A tryptophan, with its broad two-ring side chain, stands out in the binding site of this target, a helix-turn-helix domain-containing protein from an unclassified Pararhizobium. Every structure and binding outcome described here comes from computational prediction, not measurement.

Target sequence: MKKKQKNKFNVDLGFRVRQIRSLNKLSQEVLGERLGVSTPTMQRYEAGEIPLTAEAIGKCAASLNTPVGFFYGETDQHPAASNTNKVGLLLAAEIMELPDENIRKSVFHLVRSIIRWDEKRNKDAA

Starting binder, a 66-residue minibinder: SEAREELRRLVEEAERQIREILRRDSSPQVRRVLGRAAFYLVDRGKPYIDDPRETMERFVEIIKSN

Predicted complex (target, then binder):
């Protein structure tokens, strides 16, 4: 009997959880504890070997100070999904809250170049 | 394509700028914003990135390691 193949959605979601957890410098052990699961189970979630439940995603969002929508990223199921555009605007607002003017300018410059590239692509897609 | 080449250059520039920013301010707030910017770039650029997971992992390693 063939081993169960990983689901692309679960793999992508688990990957995002792992990267966001790493950015927060939180161990799998600590995040697992906050979710009420063992460390091996947390590893399986992040590898996409088992599906994250909606409850687990909500706990990840709370534990990692990250909006729930950010864990889903870009999906192509519904083209009307404007989550990424909304994320870009929210990112700009977060940049404005950075206290150091020089850091704020540097981060803004980086993000604006991404937005400009993306806007050019959208205009050319006509 | 032109879009693919432009994105490749943008990714390389982003890696350089993130390192420079973190040399000046490596606070959790700045790291969080940079991580979100990296995800935004990879999400929007995904069809034009050869290996989006590797690219994102590289951004995370840069941000995490200062």
């Amino acid at each position: 009997m063939k081993k169960k193949q990983k689901n692309k959605f679960n793999v992508d979601l688990g990957f995002r959880v792992r990267q966001i957890r790493s950015l927060n410098k939180l161990s799998q052990e600590v995040l697992g504890e906050r979710l009420g699961v063992s460390t091996p189970t947390m590893q399986r979630y992040e590898a996409g070997e088992i599906p994250l439940t909606a409850e687990a995603i909500g706990k990840c969002a709370a534990s990692l100070n990250t909006p729930v929508g950010f864990f889903y990223g870009e999906t192509d199921q519904h083209p009307a999904a404007s989550n990424t555009n909304k994320v870009g605007l929210l990112l700009a607002a977060e940049i404005m809250e950075l206290p150091d003017e020089n850091i704020r300018k540097s981060v803004f410059h980086l993000v604006r170049s991404i937005i400009r590239w993306d806007e050019k692509r959208n205009k050319d897609a006509a | 394509s032109e879009a693919r080449e432009e994105l490749r250059r943008l990714v390389e520039e982003a890696e350089r700028q993130i390192r420079e920013i973190l040399r000046r301010d490596s606070s959790p707030q700045v790291r969080r914003v940079l991580g979100r910017a990296a995800f935004y770039l990879v999400d929007r650029g995904k069809p034009y990135i050869d290996d989006p997971r590797e690219t994102m992992e590289r951004f995370v390693e840069i941000i995490k390691s200062n």

The binder has three helices. The first lies along the target from Trp117 to Ile103, the second passes the target's Glu94, Phe70 and Arg16, and the third reaches the target's Phe15 and Leu23. All replacements are in the binder, and each variant is compared with the parent, the best design so far.

## Variant 1

Do Arg36 to Phe, Asp43 to Arg and Arg53 to Leu render the binder less effective? Yes, it is predicted to be less effective. Phe36 still touches the target's Phe70 and Glu94 but gives up the Glu94 salt bridge. Arg43 puts a positive charge beside the target's Arg16, where Asp43 formed a salt bridge, a plausible cost. Leu53 keeps contact with the target's Phe15.

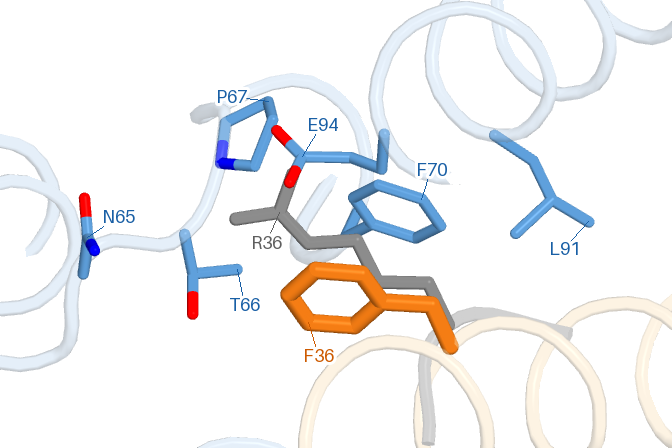
Arg36 to Phe near the target's Phe70 and Glu94, with the old side chain gray, the new one orange and target residues blue. Only one of the repeated predictions is pictured each time, with dashes for its possible hydrogen bonds; only those that persist from model to model count as bonds in the text.

## Variant 2

Do Leu7 to Ile, Leu10 to Gln and Gly35 to Thr leave affinity intact? No, predicted affinity drops. Ile7 stays on the target's Trp117 and Thr35 gains contact with its Leu23. Gln10, however, keeps only Trp117, letting go of the target's Ser113 and Ile114. A polar amide may suit this largely hydrophobic patch poorly.

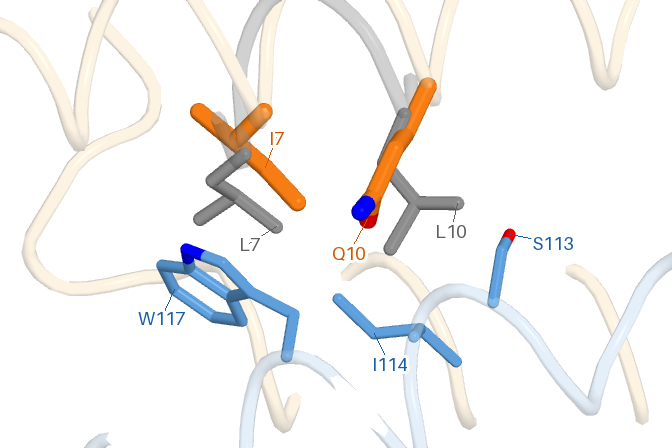
Leu10 to Gln and Leu7 to Ile beside the target's Ser113, Ile114 and Trp117.

## Variant 3

Should a variant with Gln17 to Met, Tyr40 to Arg and Arg44 to Tyr bind worse than the parent? Yes, far worse in the prediction. Met17 settles against the target's His109 and Leu110, but Arg40 abandons the target's Leu91, Ile114 and Ile115, and Tyr44 loses salt bridges to its Glu74 and Asp118. Losing hydrophobic and charged contacts together may explain the size of the drop.

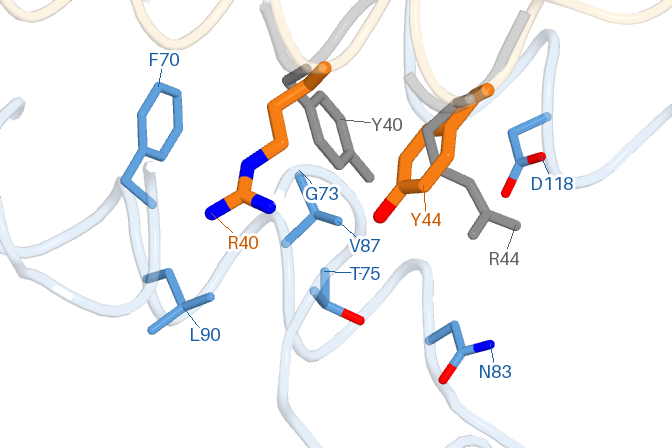
Arg44 to Tyr and Tyr40 to Arg near the target's Phe70, Val87 and Asp118.

## Variant 4

Is Ala3 to Glu an upgrade or a downgrade? Neither; it is a predicted sideways move. The backbone hydrogen bond from position 3 to the target's Trp117 disappears, and Glu3 finds no lasting partner. That bond seems dispensable.

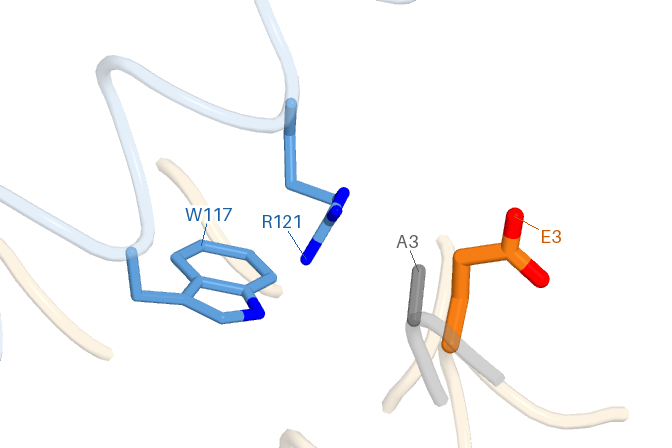
Ala3 to Glu near the target's Trp117 and Arg121.

## Variant 5

Do Gln17 to Arg, Ile21 to Leu and Ala37 to Asp make a weaker binder? Yes, it is predicted to be far weaker. No reliable pose emerges, so only the parent offers clues. There, Ile21 fits against the target's Ile103, Ser106 and Val107, while Ala37 lies near its Leu91, Val111 and Ile114. Burying a charge at 37 could be costly, but the three effects cannot be separated.

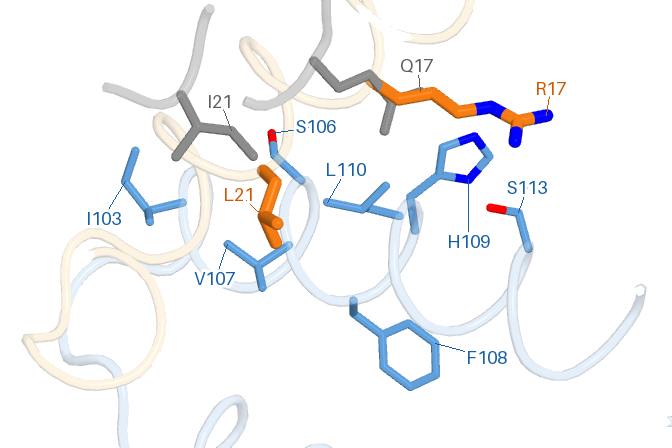
Ile21 to Leu and Gln17 to Arg, laid onto the parent's pose near the target's Ile103, Val107 and Leu110.

## Variant 6

Is Glu57 to Arg neutral for binding? No, it is predicted to be detrimental. Glu57 rests on the target's Phe15, whereas Arg57 holds no contact, and the binder's Phe39 and Val60 slip off the target's Gln19. With the target's Arg16 and Arg18 in this region, added positive charge may be unwelcome.

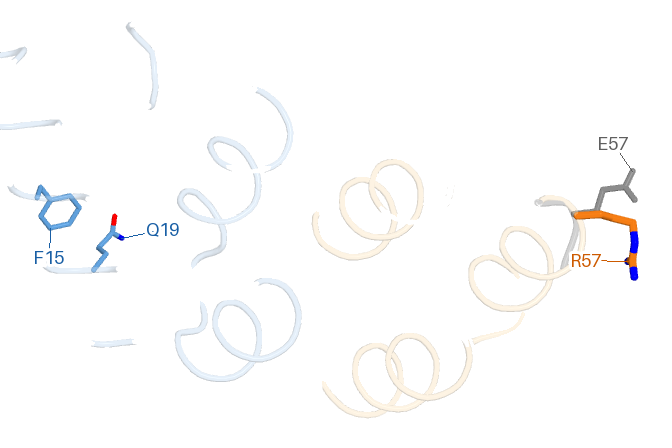
Glu57 to Arg near the target's Phe15 and Gln19.

## Variant 7

Do Glu2 to Val, Tyr48 to Phe and Glu57 to Asp make the binder less effective? No, it is modelled as about equally effective. Phe48 loses a hydrogen bond to the target's Arg121 but still lies against that residue and Trp117, suggesting the hydroxyl is optional. Asp57 stays negative and pairs with the target's Arg18. Val2 has no stable contact.

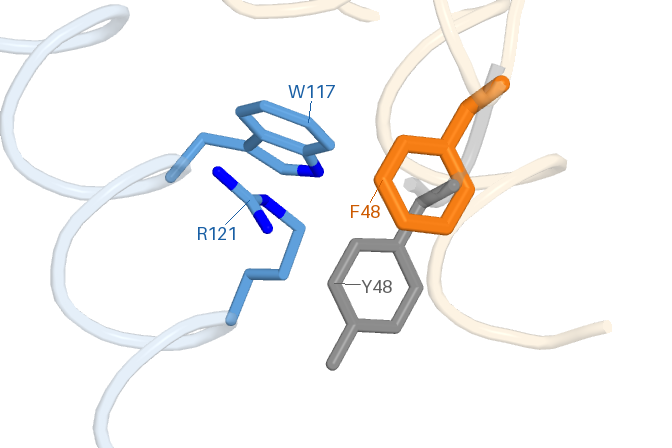
Tyr48 to Phe beside the target's Trp117 and Arg121.

## Variant 8

Does affinity survive Leu7 to Gln, Arg31 to Met and Tyr40 to Arg? Yes, predicted affinity is essentially intact. Gln7 stays on the target's Trp117, and Met31 removes a positive charge near its Lys25. Arg40 again leaves the hydrophobic patch, but now forms a salt bridge with the target's Glu74. These changes may offset one another, so Arg40 alone need not explain variant 3.

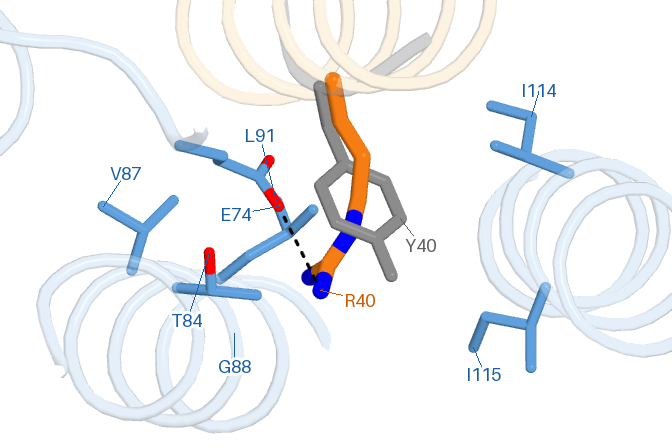
Tyr40 to Arg among the target's Glu74, Leu91, Ile114 and Ile115.

## Variant 9

Should the Phe39 to Trp variant bind worse than the parent? Yes, worse by prediction. The larger ring keeps the target's Arg16 and Gln19 and reaches its Phe15, but loses its Ile20 and Phe70. Tryptophan may be too bulky to sit as deeply.

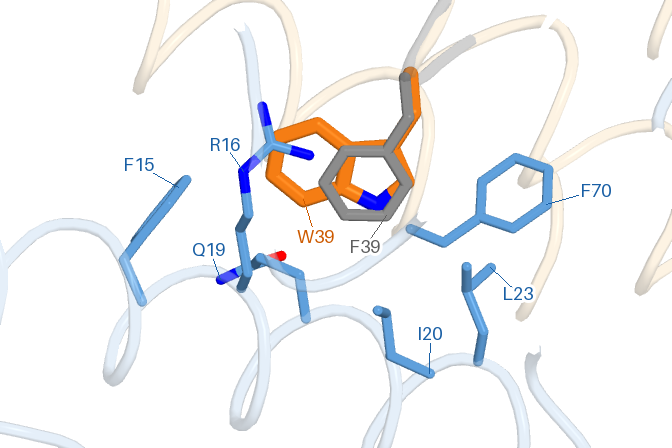
Phe39 to Trp among the target's Phe15, Arg16, Gln19, Ile20 and Phe70.

## Variant 10

Do Ala14 to Tyr, Arg36 to Ser and Phe39 to Gly amount to an upgrade or a downgrade? A large predicted downgrade. Tyr14 gains contact and a backbone hydrogen bond with the target's Leu110. But Ser36 only grazes the target and Gly39 holds nothing, so both leave the target's Phe70. Stripping these neighboring side chains probably hollows out the interface, and glycine may also loosen the helix.

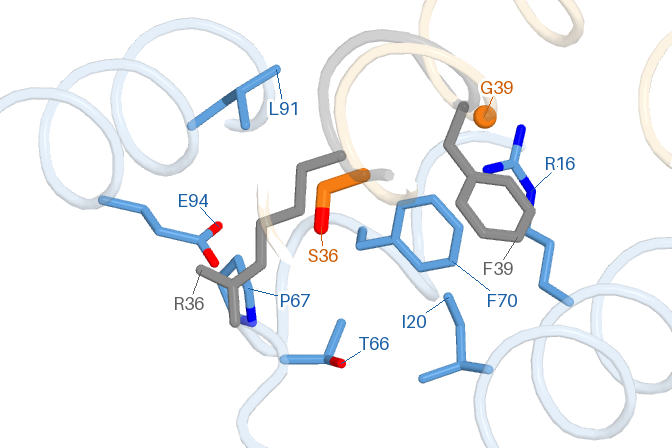
Arg36 to Ser and Phe39 to Gly near the target's Ile20, Phe70 and Glu94.

## Variant 11

Does Asn66 to Ser weaken the binder? No, predicted binding is about unchanged. Neither side chain at the binder's tail makes steady contact with the target.

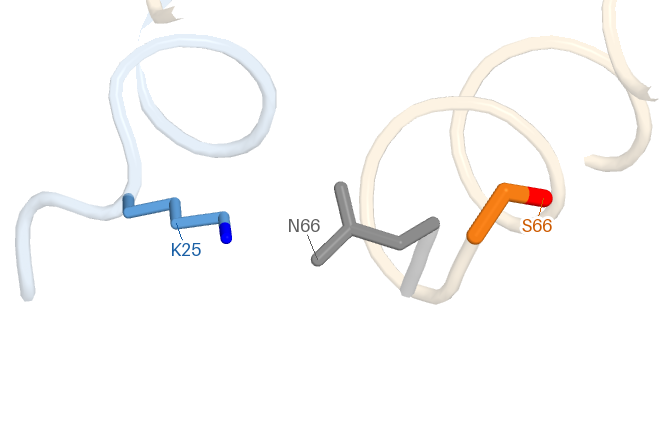
Asn66 to Ser with the target's Lys25.

## Variant 12

Is Lys64 to His a neutral change? No, it is predicted to be beneficial. Lys64 lies against the target's Ser22 and Lys25. His64 keeps the Lys25 contact and hydrogen-bonds to the backbone of the target's Leu23. A mostly uncharged ring probably suits a lysine neighbor better. Elsewhere, the binder's Lys46 gains a salt bridge to the target's Asp12. This variant becomes the parent.

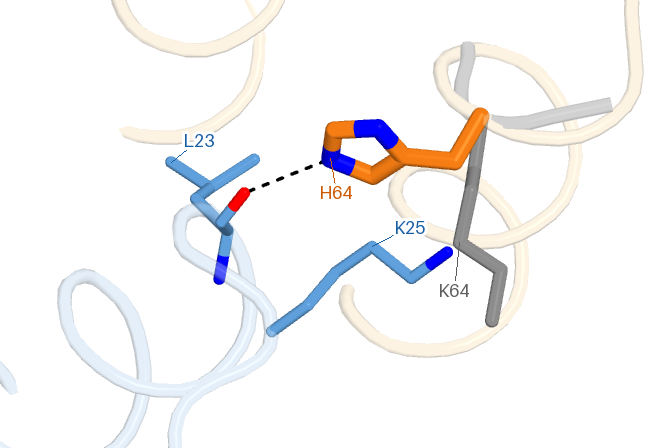
Lys64 to His beside the target's Leu23 and Lys25, with the old binder laid onto the new pose.

## Variant 13

Do Leu10 to Ile, Ile18 to Val and Arg36 to Leu reduce the binder's effectiveness? Yes, it is expected to bind less well. Ile10 keeps the target's Ser113 and Trp117, but the shorter Val18 nearly loses its Leu110. Leu36 still touches the target's Phe70 and Glu94, without arginine's salt bridge to Glu94 or hydrogen bond to the target's Asn65 backbone. Thinner packing and unreplaced polar contacts may both contribute.

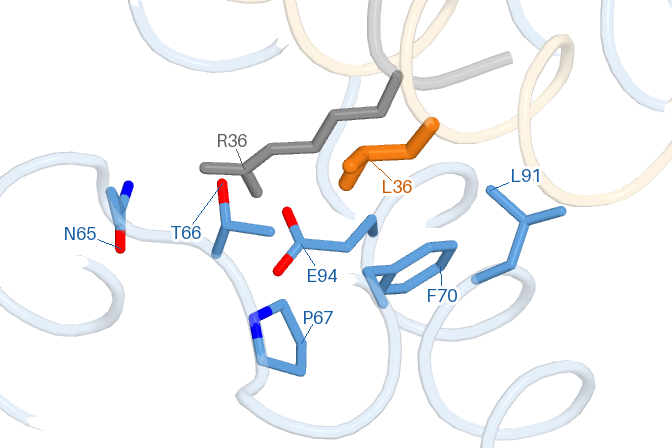
Arg36 to Leu near the target's Asn65, Phe70 and Glu94.

## Variant 14

Does Phe39 to Leu leave affinity intact? Yes, computed affinity holds. Leu39 gives up the target's Arg16 and Phe70 but keeps its Gln19 and Ile20. Since Trp and Gly both lose Ile20, a medium-sized hydrophobic side chain that reaches it may be what counts. The parent keeps Phe39.

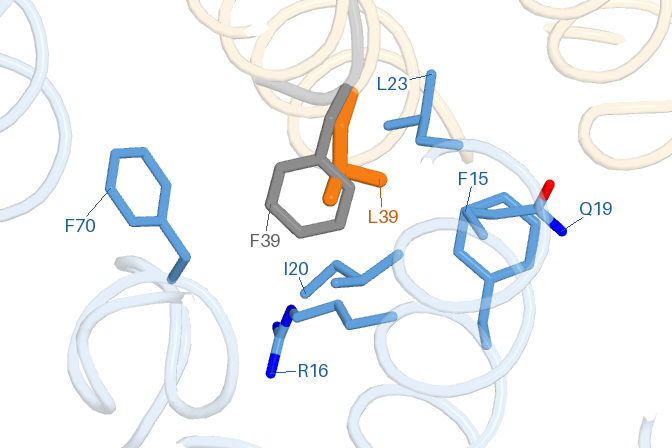
Phe39 to Leu among the target's Arg16, Gln19, Ile20 and Phe70.

## Variant 15

Should a variant with Ala14 to Ile, Arg32 to Lys and Arg53 to Gln bind worse than the parent? No, it is predicted to bind about the same. Ile14 reaches the target's Leu110 and Ile114, while Lys32 stays unengaged. Gln53 turns a like-charge encounter with the target's Arg18 into a hydrogen bond. These apparent gains may be cancelled as the binder's Ile18 leaves Leu110 and its Tyr48 leaves the target's Trp117.

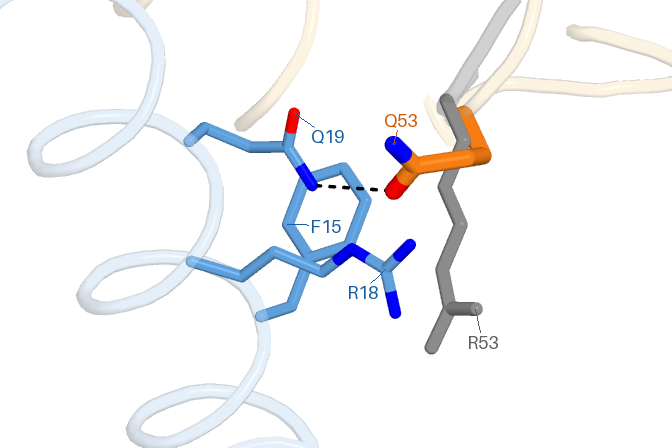
Arg53 to Gln near the target's Phe15, Arg18 and Gln19.

## Variant 16

Is combining Ala3 to Val, Arg36 to Ile and Tyr48 to Phe an upgrade or a downgrade? A predicted downgrade. Val3 and Phe48 both touch the target's Trp117 and Arg121. Ile36 trades arginine's polar bonds for packing on the target's Phe70, Leu90 and Leu91, while the binder's Tyr40 loses Leu91, perhaps crowded out. The binder's Arg32 takes up the salt bridge to the target's Glu94, so that pairing is no guarantee of improvement.

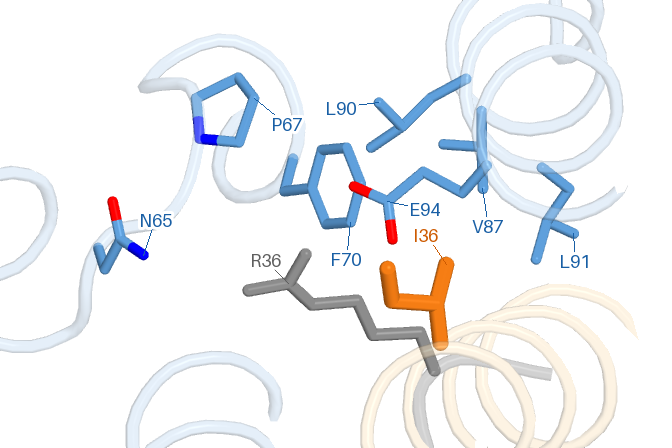
Arg36 to Ile near the target's Phe70, Leu90, Leu91 and Glu94.

## Variant 17

Do Leu34 to Met, Leu41 to His and Met56 to Phe make a weaker binder? Yes, much weaker in the prediction. The complex cannot be placed with confidence. In the parent, Leu34 meets the target's Val107, Leu41 its Ile114, and Met56 its Gln19 and Leu23. A polar ring at 41 or extra bulk at 56 might disrupt this packing, but neither is tested alone.

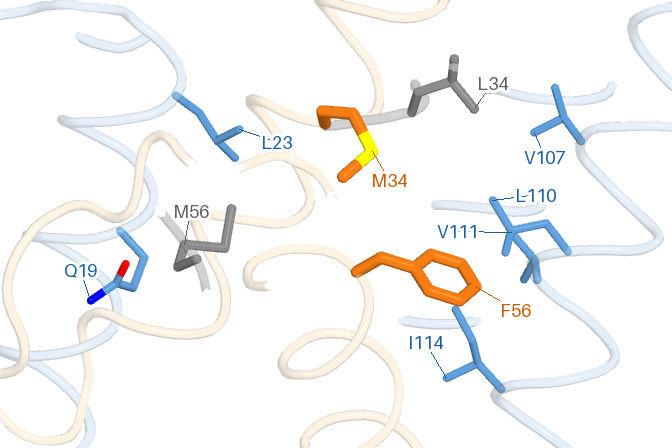
Met56 to Phe and Leu34 to Met, laid onto the parent's pose near the target's Gln19, Leu23 and Val107.

## Variant 18

Is Arg32 to Lys neutral for binding? Yes, it is predicted to be neutral. The charge is conserved, and with Arg36 in place neither side chain engages the target steadily.

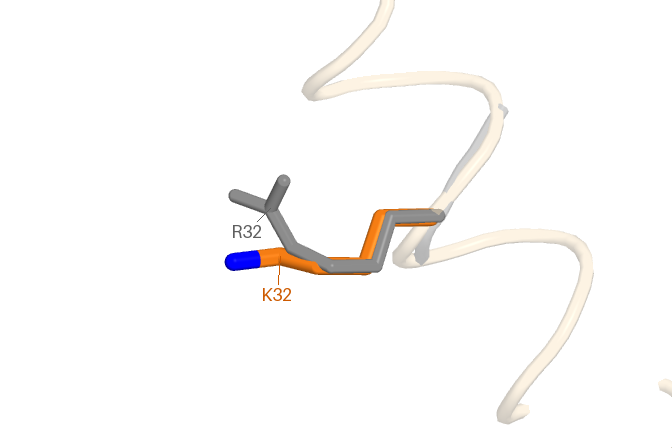
Arg32 to Lys, with no target residue close enough to draw.

## Variant 19

Do Arg36 to Leu, Phe39 to Leu and Arg53 to Gln render the binder less effective? No, it is predicted to be more effective. Leu36 rests on the target's Phe70, and Leu39 on its Gln19 and Ile20. Gln53 removes the like charge beside the target's Arg18 and hydrogen-bonds to Gln19.

The binder's Arg32 now takes over the former role of Arg36, bonding to the target's Glu94 and Asn65 backbone, and adds a hydrogen bond to its Thr66. This handover, absent in variant 13 and only partial in variant 16, may explain why Leu36 is accommodated here. Each replacement has appeared before without a gain, so the credit belongs to the combination, which is kept.

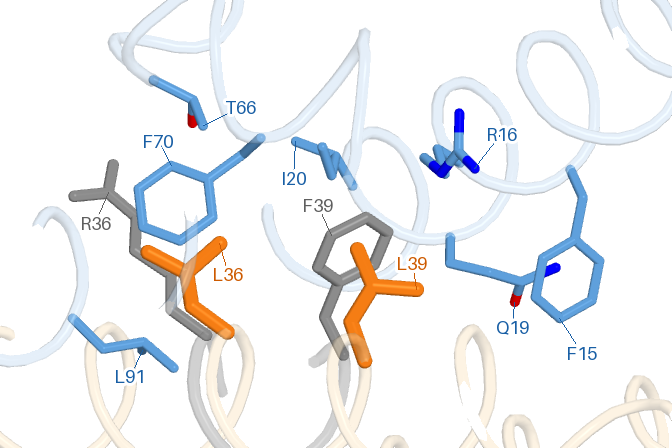
Arg36 to Leu and Phe39 to Leu near the target's Gln19, Ile20, Thr66 and Phe70.

## What the predictions favor

Variant 19 is the best design overall. It carries Arg36 to Leu, Phe39 to Leu, Arg53 to Gln and Lys64 to His, has a confidently modelled interface, and is predicted to bind far better than the starting binder.

Final binder: SEAREELRRLVEEAERQIREILRRDSSPQVRRVLGLAALYLVDRGKPYIDDPQETMERFVEIIHSN

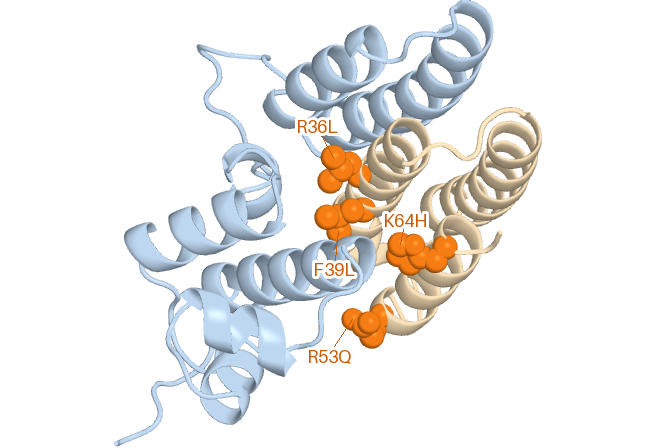
The whole final complex, with the target pale blue, the binder pale orange and side chains that differ from the start as orange spheres.

The predictions favor a hydrophobic face along the target's Ile103 to Trp117 stretch, supplied by the binder's Leu7, Leu10, Ile18, Ile21, Leu34, Tyr40 and Leu41, with an aromatic ring at 48. Most of these are tested only in groups, so their individual weights are uncertain. Binder position 39 suits Leu or Phe against the target's Ile20. Position 36 suits Arg, or Leu in the final combination, where Arg32 supplies the polar bonds.

Around this core, the models favor matching charges: the binder's Asp43 with the target's Arg16, Arg44 with Asp118, and Lys46 with Asp12. Near the target's Arg18 and Lys25, they favor largely uncharged hydrogen-bonding side chains, the binder's Gln53 and His64. They argue against Trp at 39 and Arg at 57 and, on the weaker evidence of grouped replacements, against Arg at 43, a charge at 37, polar side chains at 10 or 41, and cutting back 36 and 39 to Ser and Gly.